Editing a minibinder against a DUF1149 family protein

The binder covers a broad surface of its target, a DUF1149 family protein: the edge of a beta strand, the adjoining sheet face, and nearby helices and loops. In the starting model, the second strand of this 67-residue minibinder pairs with that edge, while its two helices lie largely against the target's strands.

Target sequence: MKIIKGEVSVQAFHYDVESPKADAKTNLNISIEHPDLKGEDGQPLNEEKGKILQVVVPFDIHMENAPFKVSGLIGQVVQPVGFHGEIQDLDAKQVQQLSRPVIEYIETLTYQVTSVTLNHGVSLNFNDNPQFTPNEEVKKLRAEENNKEDNKEDK

Starting binder: QKLHVHFFKDKDRLYMTYTDDKDEDKVLKKFKKLFGKYSKKDLKKFKKFLLKIFKKLIGGGGDEIDQ

Structure prediction before any mutation:
Amino acid sequence: MKIIKGEVSVQAFHYDVESPKADAKTNLNISIEHPDLKGEDGQPLNEEKGKILQVVVPFDIHMENAPFKVSGLIGQVVQPVGFHGEIQDLDAKQVQQLSRPVIEYIETLTYQVTSVTLNHGVSLNFNDNPQFTPNEEVKKLRAEENNKEDNKEDK
Amino acid sequence: QKLHVHFFKDKDRLYMTYTDDKDEDKVLKKFKKLFGKYSKKDLKKFKKFLLKIFKKLIGGGGDEIDQ
């Protein structure tokens, strides 16, 4: 799939010292959405080449036995050429292709910072394909939270 | 470290998460908590900025050669 890629933007990247004995936790989330293009000033973005998609990735990672943790928010707008389907029509491989540049920024920033702070770079690896589809109970919980009003945090 | 991949879809958004947690309900709550570190206003501002820099890439003079 050919993808027109905007610039990757790092909103936040945090490196914190952490006890190697603290619990390991990895939470990296890829959110893909179709943004509202009609609210832009000037010329609106057109989707003749394909849908314009917004990739937003918050993360909070403490690897097992690591003396540090990394967290932050990185995002990118992409345009998969020829894609005119709905967001829910994307499969796991397509999601990985669309999100790969943002994930690579997380891996690269972590490696570069640890090269300085620890005198050797630490490589994160998020190359694996997703293995499952959400079950009905997760979908039901998701629907119930969406129905509880919009004064909760965004998804 | 062993990572689990969870894939969530709804009508307007798609999520894929890498986590060390197997429980999908807990993963969904952690996912929402992680985004909740950022206010709706800050997320909206960031999302608008991403569109702005993308618009400069494709709209800045009709430069179609390097697709």

All structures and outcomes are computed rather than measured, with each effect drawn from a comparison of predicted interfaces. Every design applies edits to the current lead, meaning the best binder so far, and is judged against it.

1. Q: Might the L28F design be expected to bind the target more poorly? A: No; predicted binding is similar. In the binder's first helix, Leu28 rests against target Leu141 and Arg142, whereas phenylalanine finds no lasting partner. This suggests that the leucine contact contributes little. The starting binder remains the current lead.

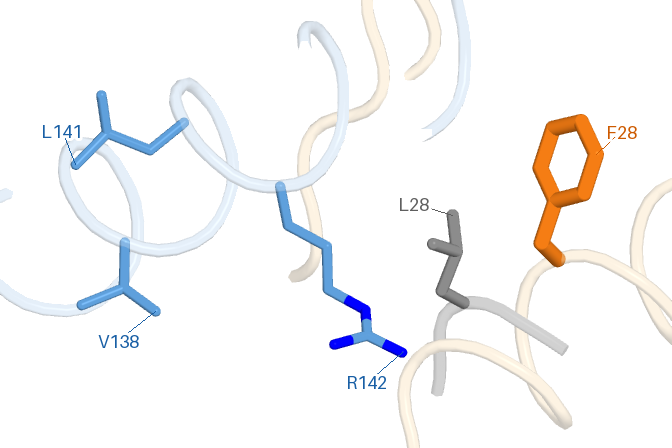
L28F beside target Val138, Leu141 and Arg142, with the old side chain gray, the new one orange and target residues blue. Throughout, dashed lines are the polar contacts of just the one model drawn; the discussion ignores those that don't recur across predictions.

2. Q: Where does L34I+L51V stand relative to the current lead? A: Level with it in predicted binding, so neither edit is kept. Binder Ile34 retains target Pro58 and Phe59 but loses Asn27, while the shorter Val51, in the binder's second helix, retains target Pro35 but loses Val77. Both side chains stay hydrophobic, which may preserve enough packing.

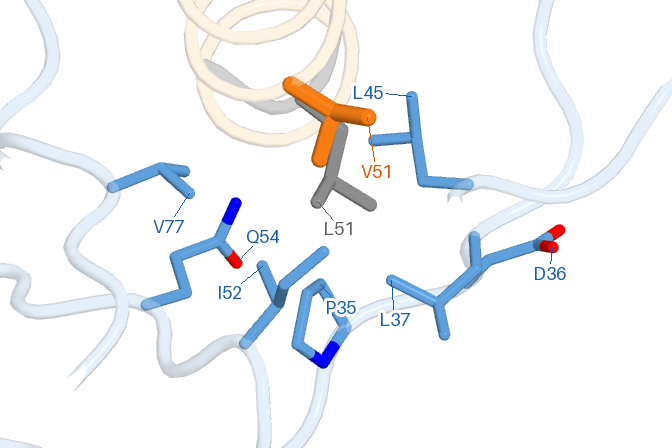
L51V among target Pro35, Leu37, Gln54 and Val77.

3. Q: Does R13W+D20H+L34K raise binding? A: It doesn't; it lowers predicted binding and is discarded. In the current lead, binder Arg13 forms a salt bridge with target Glu33, binder Asp20 hydrogen-bonds to target Thr26, and binder Leu34 lies against target Pro58 and Phe59. The edited binder cannot be placed reliably, so its contacts are unknown and no single edit can be blamed.

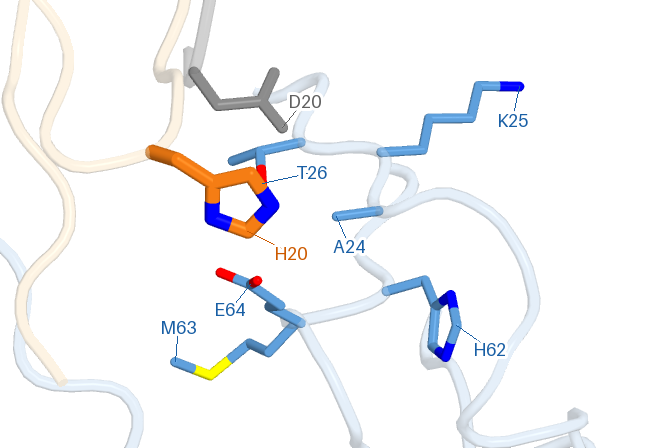
D20H near target Lys25, Thr26 and Met63.

4. Q: Does H4Y+D10E weaken or strengthen the binder's grip? A: It strengthens the modelled grip, and this design becomes the current lead. On the binder's first strand, His4 has no stable partner, and tyrosine only grazes target Gln131. Binder Asp10 has a salt bridge to target Arg142, which glutamate exchanges for faint contact with target Ile87 and Gln88. Binder Thr19 gains a hydrogen bond to target Asn27, but the contacts do not clearly explain the improvement.

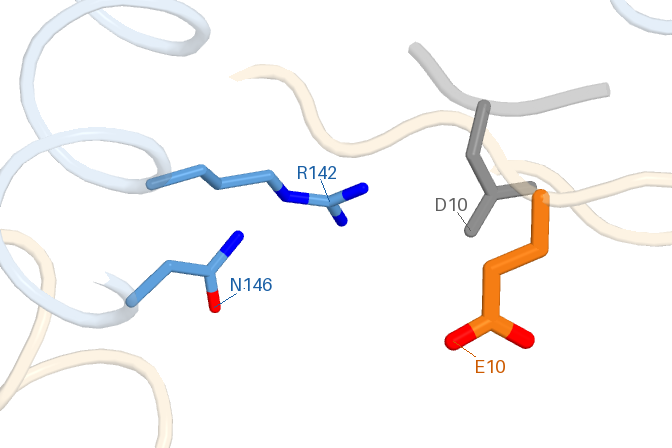
D10E beside target Arg142 and Asn146.

5. Q: How does L14V compare with the current lead in affinity? A: It far outperforms the lead in predicted affinity and is carried forward. On the binder's pairing strand, Leu14 bonds backbone to backbone with target Ile32 and touches target Ile87 and Val95. Valine keeps the bond and settles against Ile32 itself. Beta-branched residues favor strands, so valine may seat this edge better. Elsewhere, binder Glu24 gains a salt bridge to target Arg142.

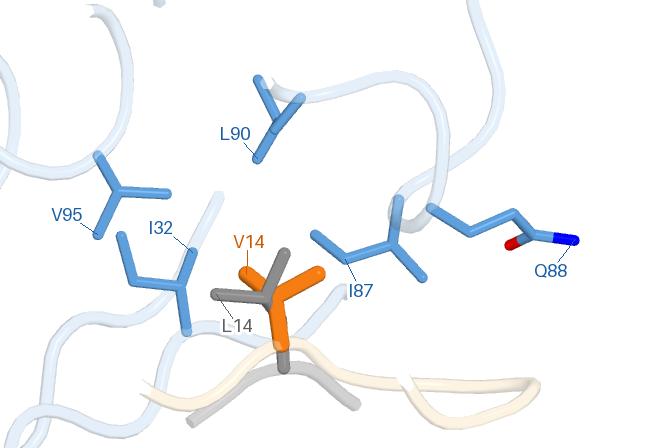
L14V among target Ile32, Ile87 and Val95.

6. Q: How does F46N+L50I+L51V change binding? A: It sharply erodes predicted binding and is dropped. In the binder's second helix, Phe46 spans target Ser9, Gln11 and Leu73 through Gly75; asparagine hydrogen-bonds to Ser9 and touches Gln11 but abandons the rest. Binder Ile50 shifts from target Gln54 toward Ser9 and Val77, and binder Val51 trades target Pro35 and Val77 for Leu37. Losing the aromatic cover is a plausible cause, though it is not isolated.

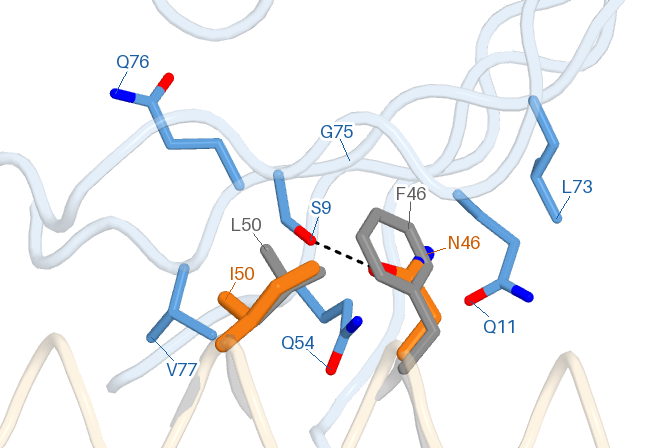
L50I and F46N over target Ser9, Gln11, Leu73, Gly75 and Gln76.

7. Q: Might T19V+L50F be expected to bind more poorly? A: Yes, much poorer binding is expected, and the current lead stays. Binder Val19 lacks threonine's hydroxyl and loses the hydrogen bonds to target Thr26 and Asn27. Binder Phe50 keeps leucine's partners and adds target Ser9 and Val77, yet binder Phe35 loses target Val56. The missing bonds, a ring too bulky for the site, or both could be responsible.

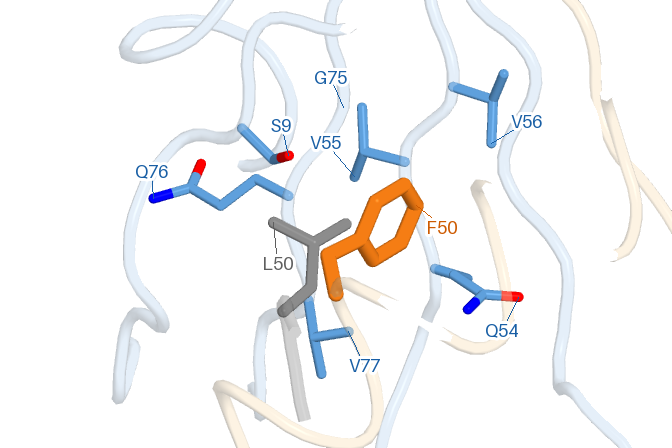
L50F over target Ser9, Gln54, Gly75, Gln76 and Val77.

8. Q: Where does F7H+Y38V stand against the current lead? A: Behind it in predicted binding, so it is set aside. On the binder's first strand, Phe7 contacts target Asp91, Ala92 and Val95; histidine keeps only Asp91. In a binder loop, Tyr38 hydrogen-bonds to the backbone of target Gly72 and leans on Leu73, which valine merely brushes. Both sites shed contacts, so either edit could account for the decline.

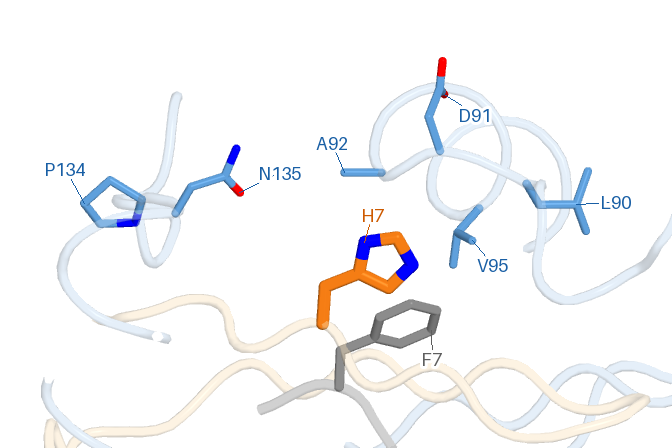
F7H beside target Asp91, Ala92, Val95 and Asn135.

9. Q: Does R13P raise binding? A: It doesn't; predicted binding falls, and arginine stays. Binder Pro13 still touches target Glu33 but cannot form arginine's salt bridge. Proline also suits strands poorly, which may be why the neighboring binder Val14 loses its packing against target Ile32. Charge and backbone shape could both matter here.

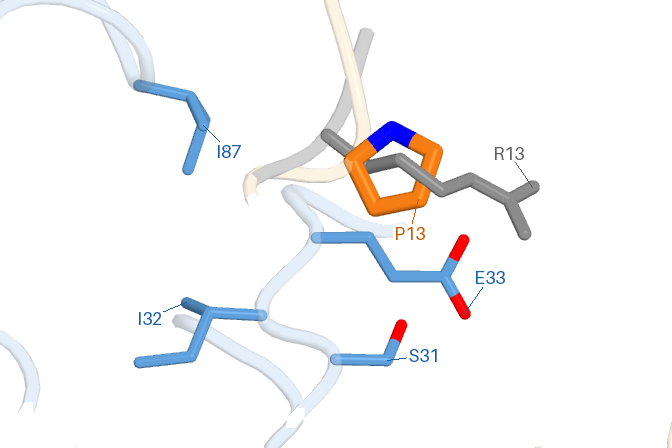
R13P next to target Ser31, Ile32 and Glu33.

10. Q: Does T19Y+F54Y+L57Q weaken or strengthen the grip on the target? A: It strengthens the predicted grip, and all these edits enter the current lead. Binder Tyr19 gives up threonine's hydrogen bonds but lies on target Asn27 and bonds to Asn29. In the binder's second helix, Tyr54 keeps much of phenylalanine's packing, including target Ile4, Ile52 and Val77, and hydrogen-bonds to target Gln79. Binder Gln57 bonds to the backbone of target Lys5 and Glu7, a stretch that leucine hardly reaches. Matching polar groups to polar partners probably helps, although the credit cannot be divided.

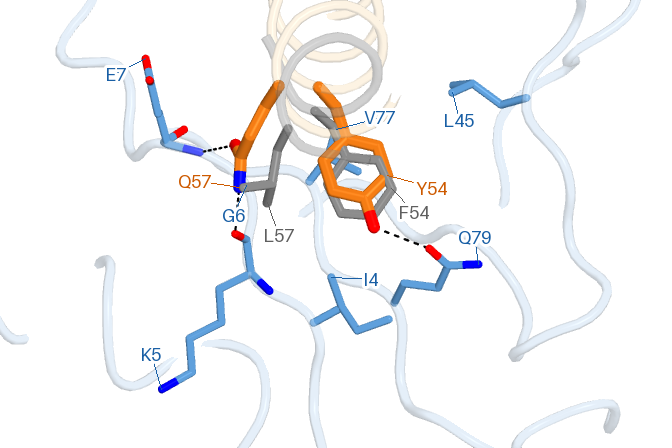
F54Y and L57Q against target Ile4, Lys5, Glu7, Val77 and Gln79.

11. Q: How does D25K+F35Y compare with the current lead in affinity? A: It falls far short in predicted affinity and is not kept. In the binder's first helix, Phe35 covers target Asn29, Ser31 and Pro58, while tyrosine holds only Pro58. Binder position 25 has no persistent target contact before or after, so the contacts cannot show what reversing its charge does.

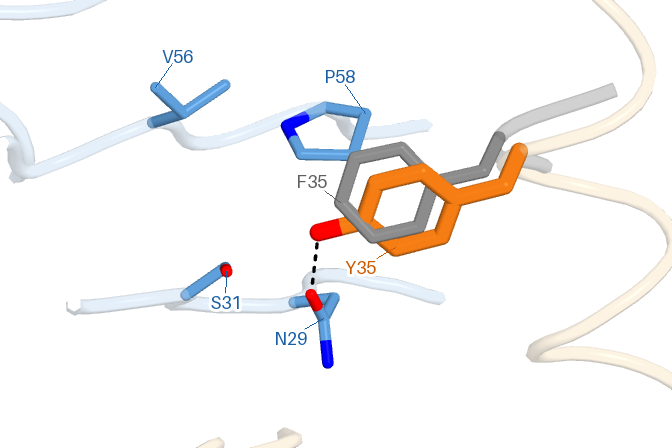
F35Y beside target Asn29, Ser31, Val56 and Pro58.

12. Q: What does K9F+F46Y do to binding? A: It erodes computed binding, leaving the current lead in place. Binder Phe9, on the first strand, reaches target Ile87, Val138 and Arg142 but forfeits lysine's hydrogen bond to the target Gln88 backbone. Binder Tyr46 keeps phenylalanine's contacts and adds bonds to the backbone of target Ser9 and Gly75. Meanwhile, binder Asp20 loses its backbone pairing with target Thr26, so local gains may come at the expense of overall fit.

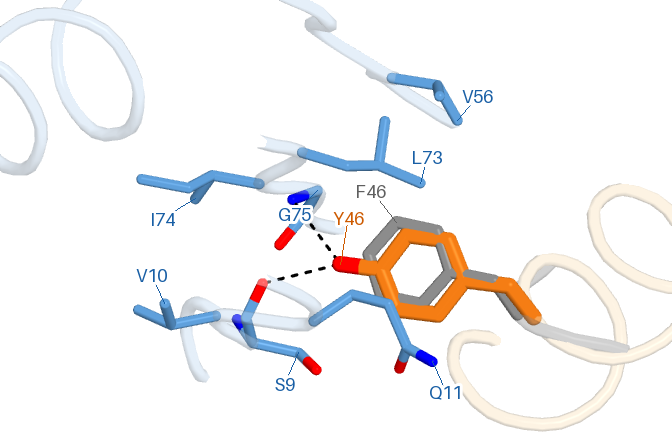
F46Y over target Ser9, Gln11, Leu73, Ile74 and Gly75.

13. Q: Might Y15F+L50I+K55H be expected to bind more poorly? A: Yes, far poorer binding is expected, and the edits are dropped. On the pairing strand, binder Phe15 touches target Ser31 as tyrosine does. Binder Ile50 slides from target Gly75 toward Val77, and binder His55 loses lysine's hydrogen bond to the target Gln43 backbone. Replacing binder Leu50 again accompanies a large loss, but the companion edits leave the cause uncertain.

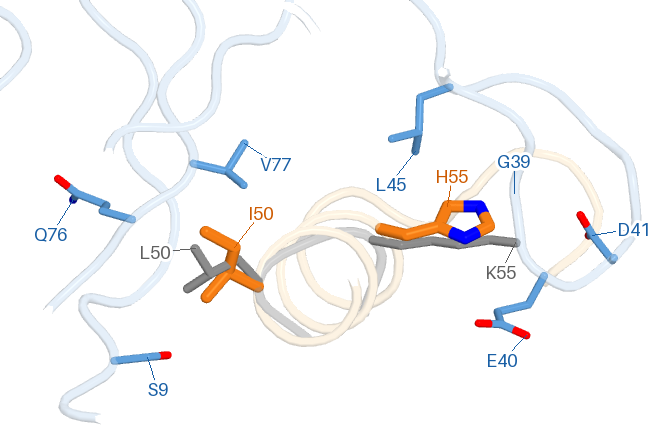
L50I and K55H near target Leu45, Gln76 and Val77.

14. Q: Where does F35Y alone stand relative to the current lead? A: Behind it in modelled binding, so phenylalanine stays. Binder Tyr35 keeps target Asn29 and Pro58 but loses Ser31, and the backbone of binder Phe31 no longer bonds to target Asn29. The added hydroxyl seems awkward in these surroundings. The loss is smaller than in design 11, suggesting that D25K adds to the damage there.

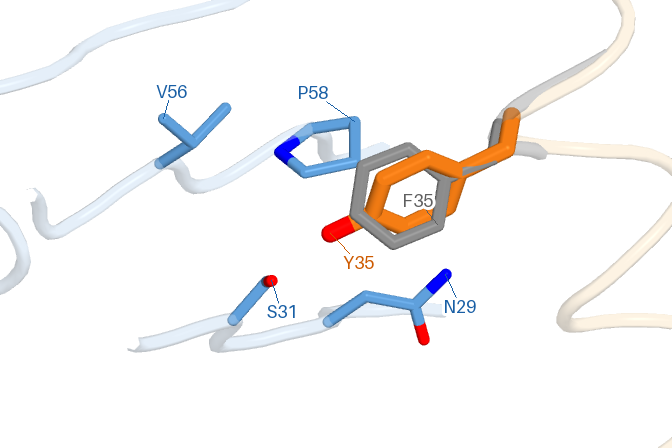
F35Y among target Asn29, Ser31, Val56 and Pro58.

15. Q: Does V5D raise binding? A: It doesn't; it greatly lowers predicted binding and is rejected. On the binder's first strand, Val5 nestles against target Phe132, whereas aspartate makes no lasting contact. A charge is costly to bury beside an aromatic ring, and aspartate is a poor strand former, so both packing and fold may suffer. The backbone pairing of binder Asp20 with target Thr26 also disappears.

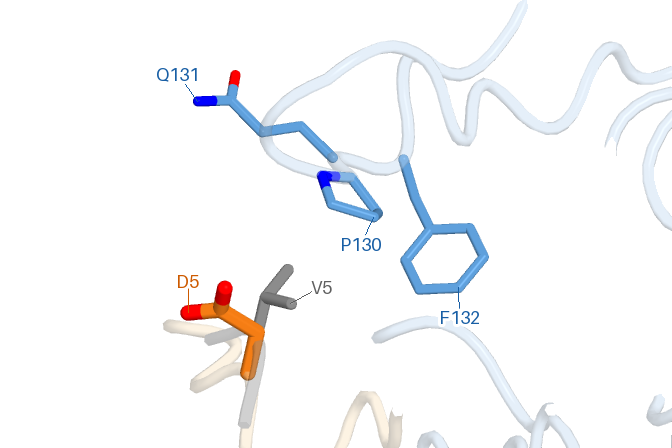
V5D beside target Pro130, Gln131 and Phe132.

16. Q: Does E24P weaken or strengthen the grip? A: Neither; the predicted grip is essentially unchanged, and the current lead stands. In that lead, Glu24 of the binder's first helix only skims target Lys139 and Arg142, and proline has no regular partner. There appears to be little to lose here.

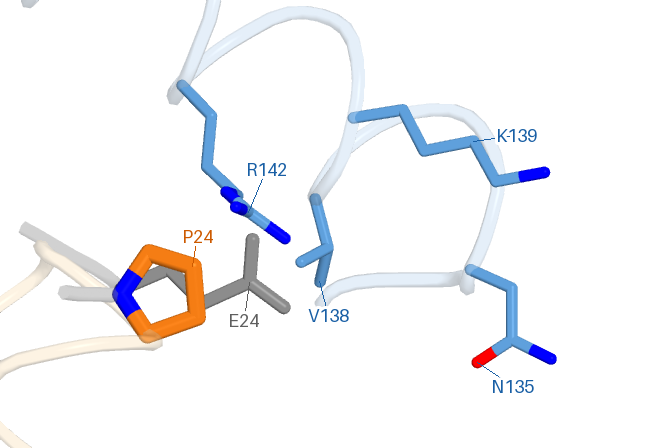
E24P near target Val138, Lys139 and Arg142.

17. Q: How does L3I+Y19S+F35Y compare with the current lead in affinity? A: It closely matches the lead's predicted affinity and is not adopted. Binder Ile3, in a loop, keeps target Thr26 but loses Phe126, and binder Ser19 releases target Asn27 and Asn29. Binder Tyr35 and Thr17 now both hydrogen-bond to target Asn29. Removing the bulky binder Tyr19 may free that asparagine for new partners, offsetting the cost of F35Y, though L3I could also contribute.

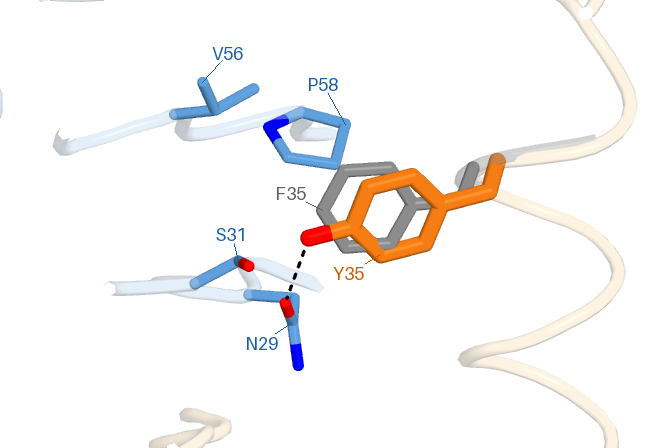
F35Y with target Asn29, Ser31, Val56 and Pro58.

18. Q: How does M16K change binding? A: It erodes predicted binding, so methionine stays. On the pairing strand, binder Met16 sits among target Ile30, Ala92, Val95 and Gln96. Lysine keeps the backbone pairing, hydrogen-bonds to target Gln96 and forms a salt bridge with target Asp128, but loses Ala92. The new bonds probably fail to repay the cost of putting a charge in a largely hydrophobic pocket.

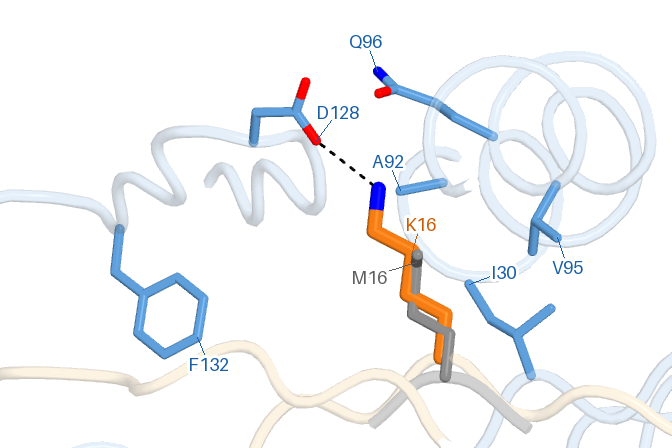
M16K among target Ile30, Ala92, Val95, Gln96 and Asp128.

19. Q: Might L34I+K37R be expected to bind more poorly? A: Yes, much poorer binding is expected, and neither edit is kept. Binder Leu34 touches target Asn27 through Asn29, Pro58 and Phe59; isoleucine retains only Asn27 and Pro58. Further along that helix, binder Arg37 loses lysine's salt bridge to target Asp60 and scarcely reaches target Ser71. Design 2 tolerates L34I, which casts suspicion on K37R, but that design has a different background.

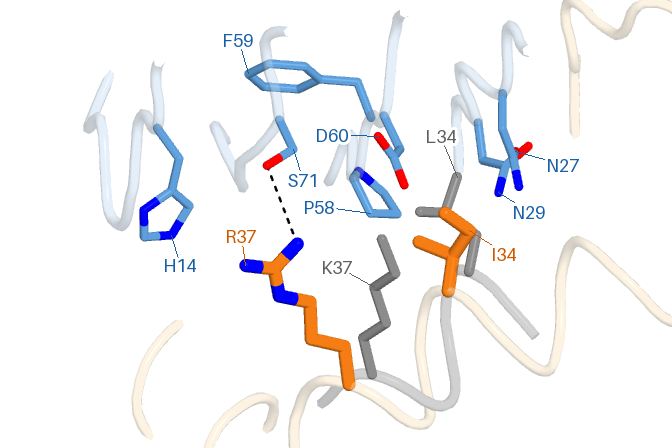
L34I and K37R near target Asn27, Pro58, Phe59, Asp60 and Ser71.

The best design overall is design 10, which carries H4Y+D10E+L14V+T19Y+F54Y+L57Q. It is predicted to bind far better than the starting binder, and its interface is modelled with confidence.

Final binder: QKLYVHFFKEKDRVYMTYYDDKDEDKVLKKFKKLFGKYSKKDLKKFKKFLLKIYKKQIGGGGDEIDQ

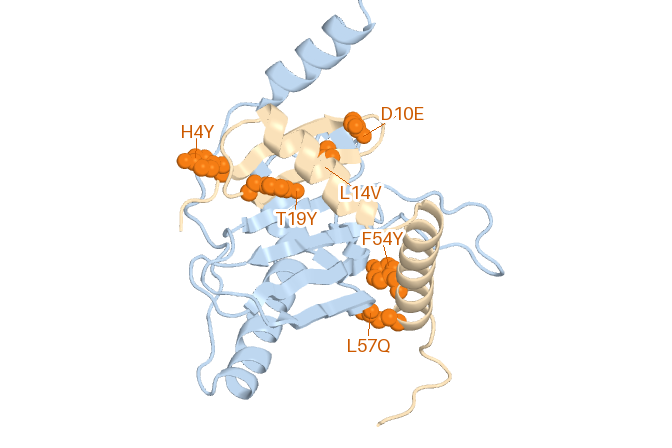
The whole final complex, with the target pale blue, the binder pale orange and side chains that differ from the start as orange spheres.

Against this target, the predictions favor a binder strand whose backbone pairs with target Thr26, Leu28, Ile30 and Ile32. Along that strand, single edits support compact Val14, uncharged Met16 in its pocket, and Arg13 facing target Glu33. They also support hydrophobic binder Val5 against target Phe132, and binder Phe35 against target Ser31 and Pro58, where tyrosine is tolerated only alongside L3I+Y19S.

Evidence from combined edits is less certain. It favors binder aromatics at positions 7, 38 and 46, leucines at 34 and 50, and Lys37 opposite target Asp60. It also favors hydrogen-bonding side chains at binder positions 19, 54 and 57, which meet target Asn29, Gln79 and the backbone around Gly6, respectively.

The predictions disfavor charges at the hydrophobic binder positions 5 and 16, proline at position 13 of the pairing strand, and sets of edits that add local contacts while giving up backbone pairing or established packing.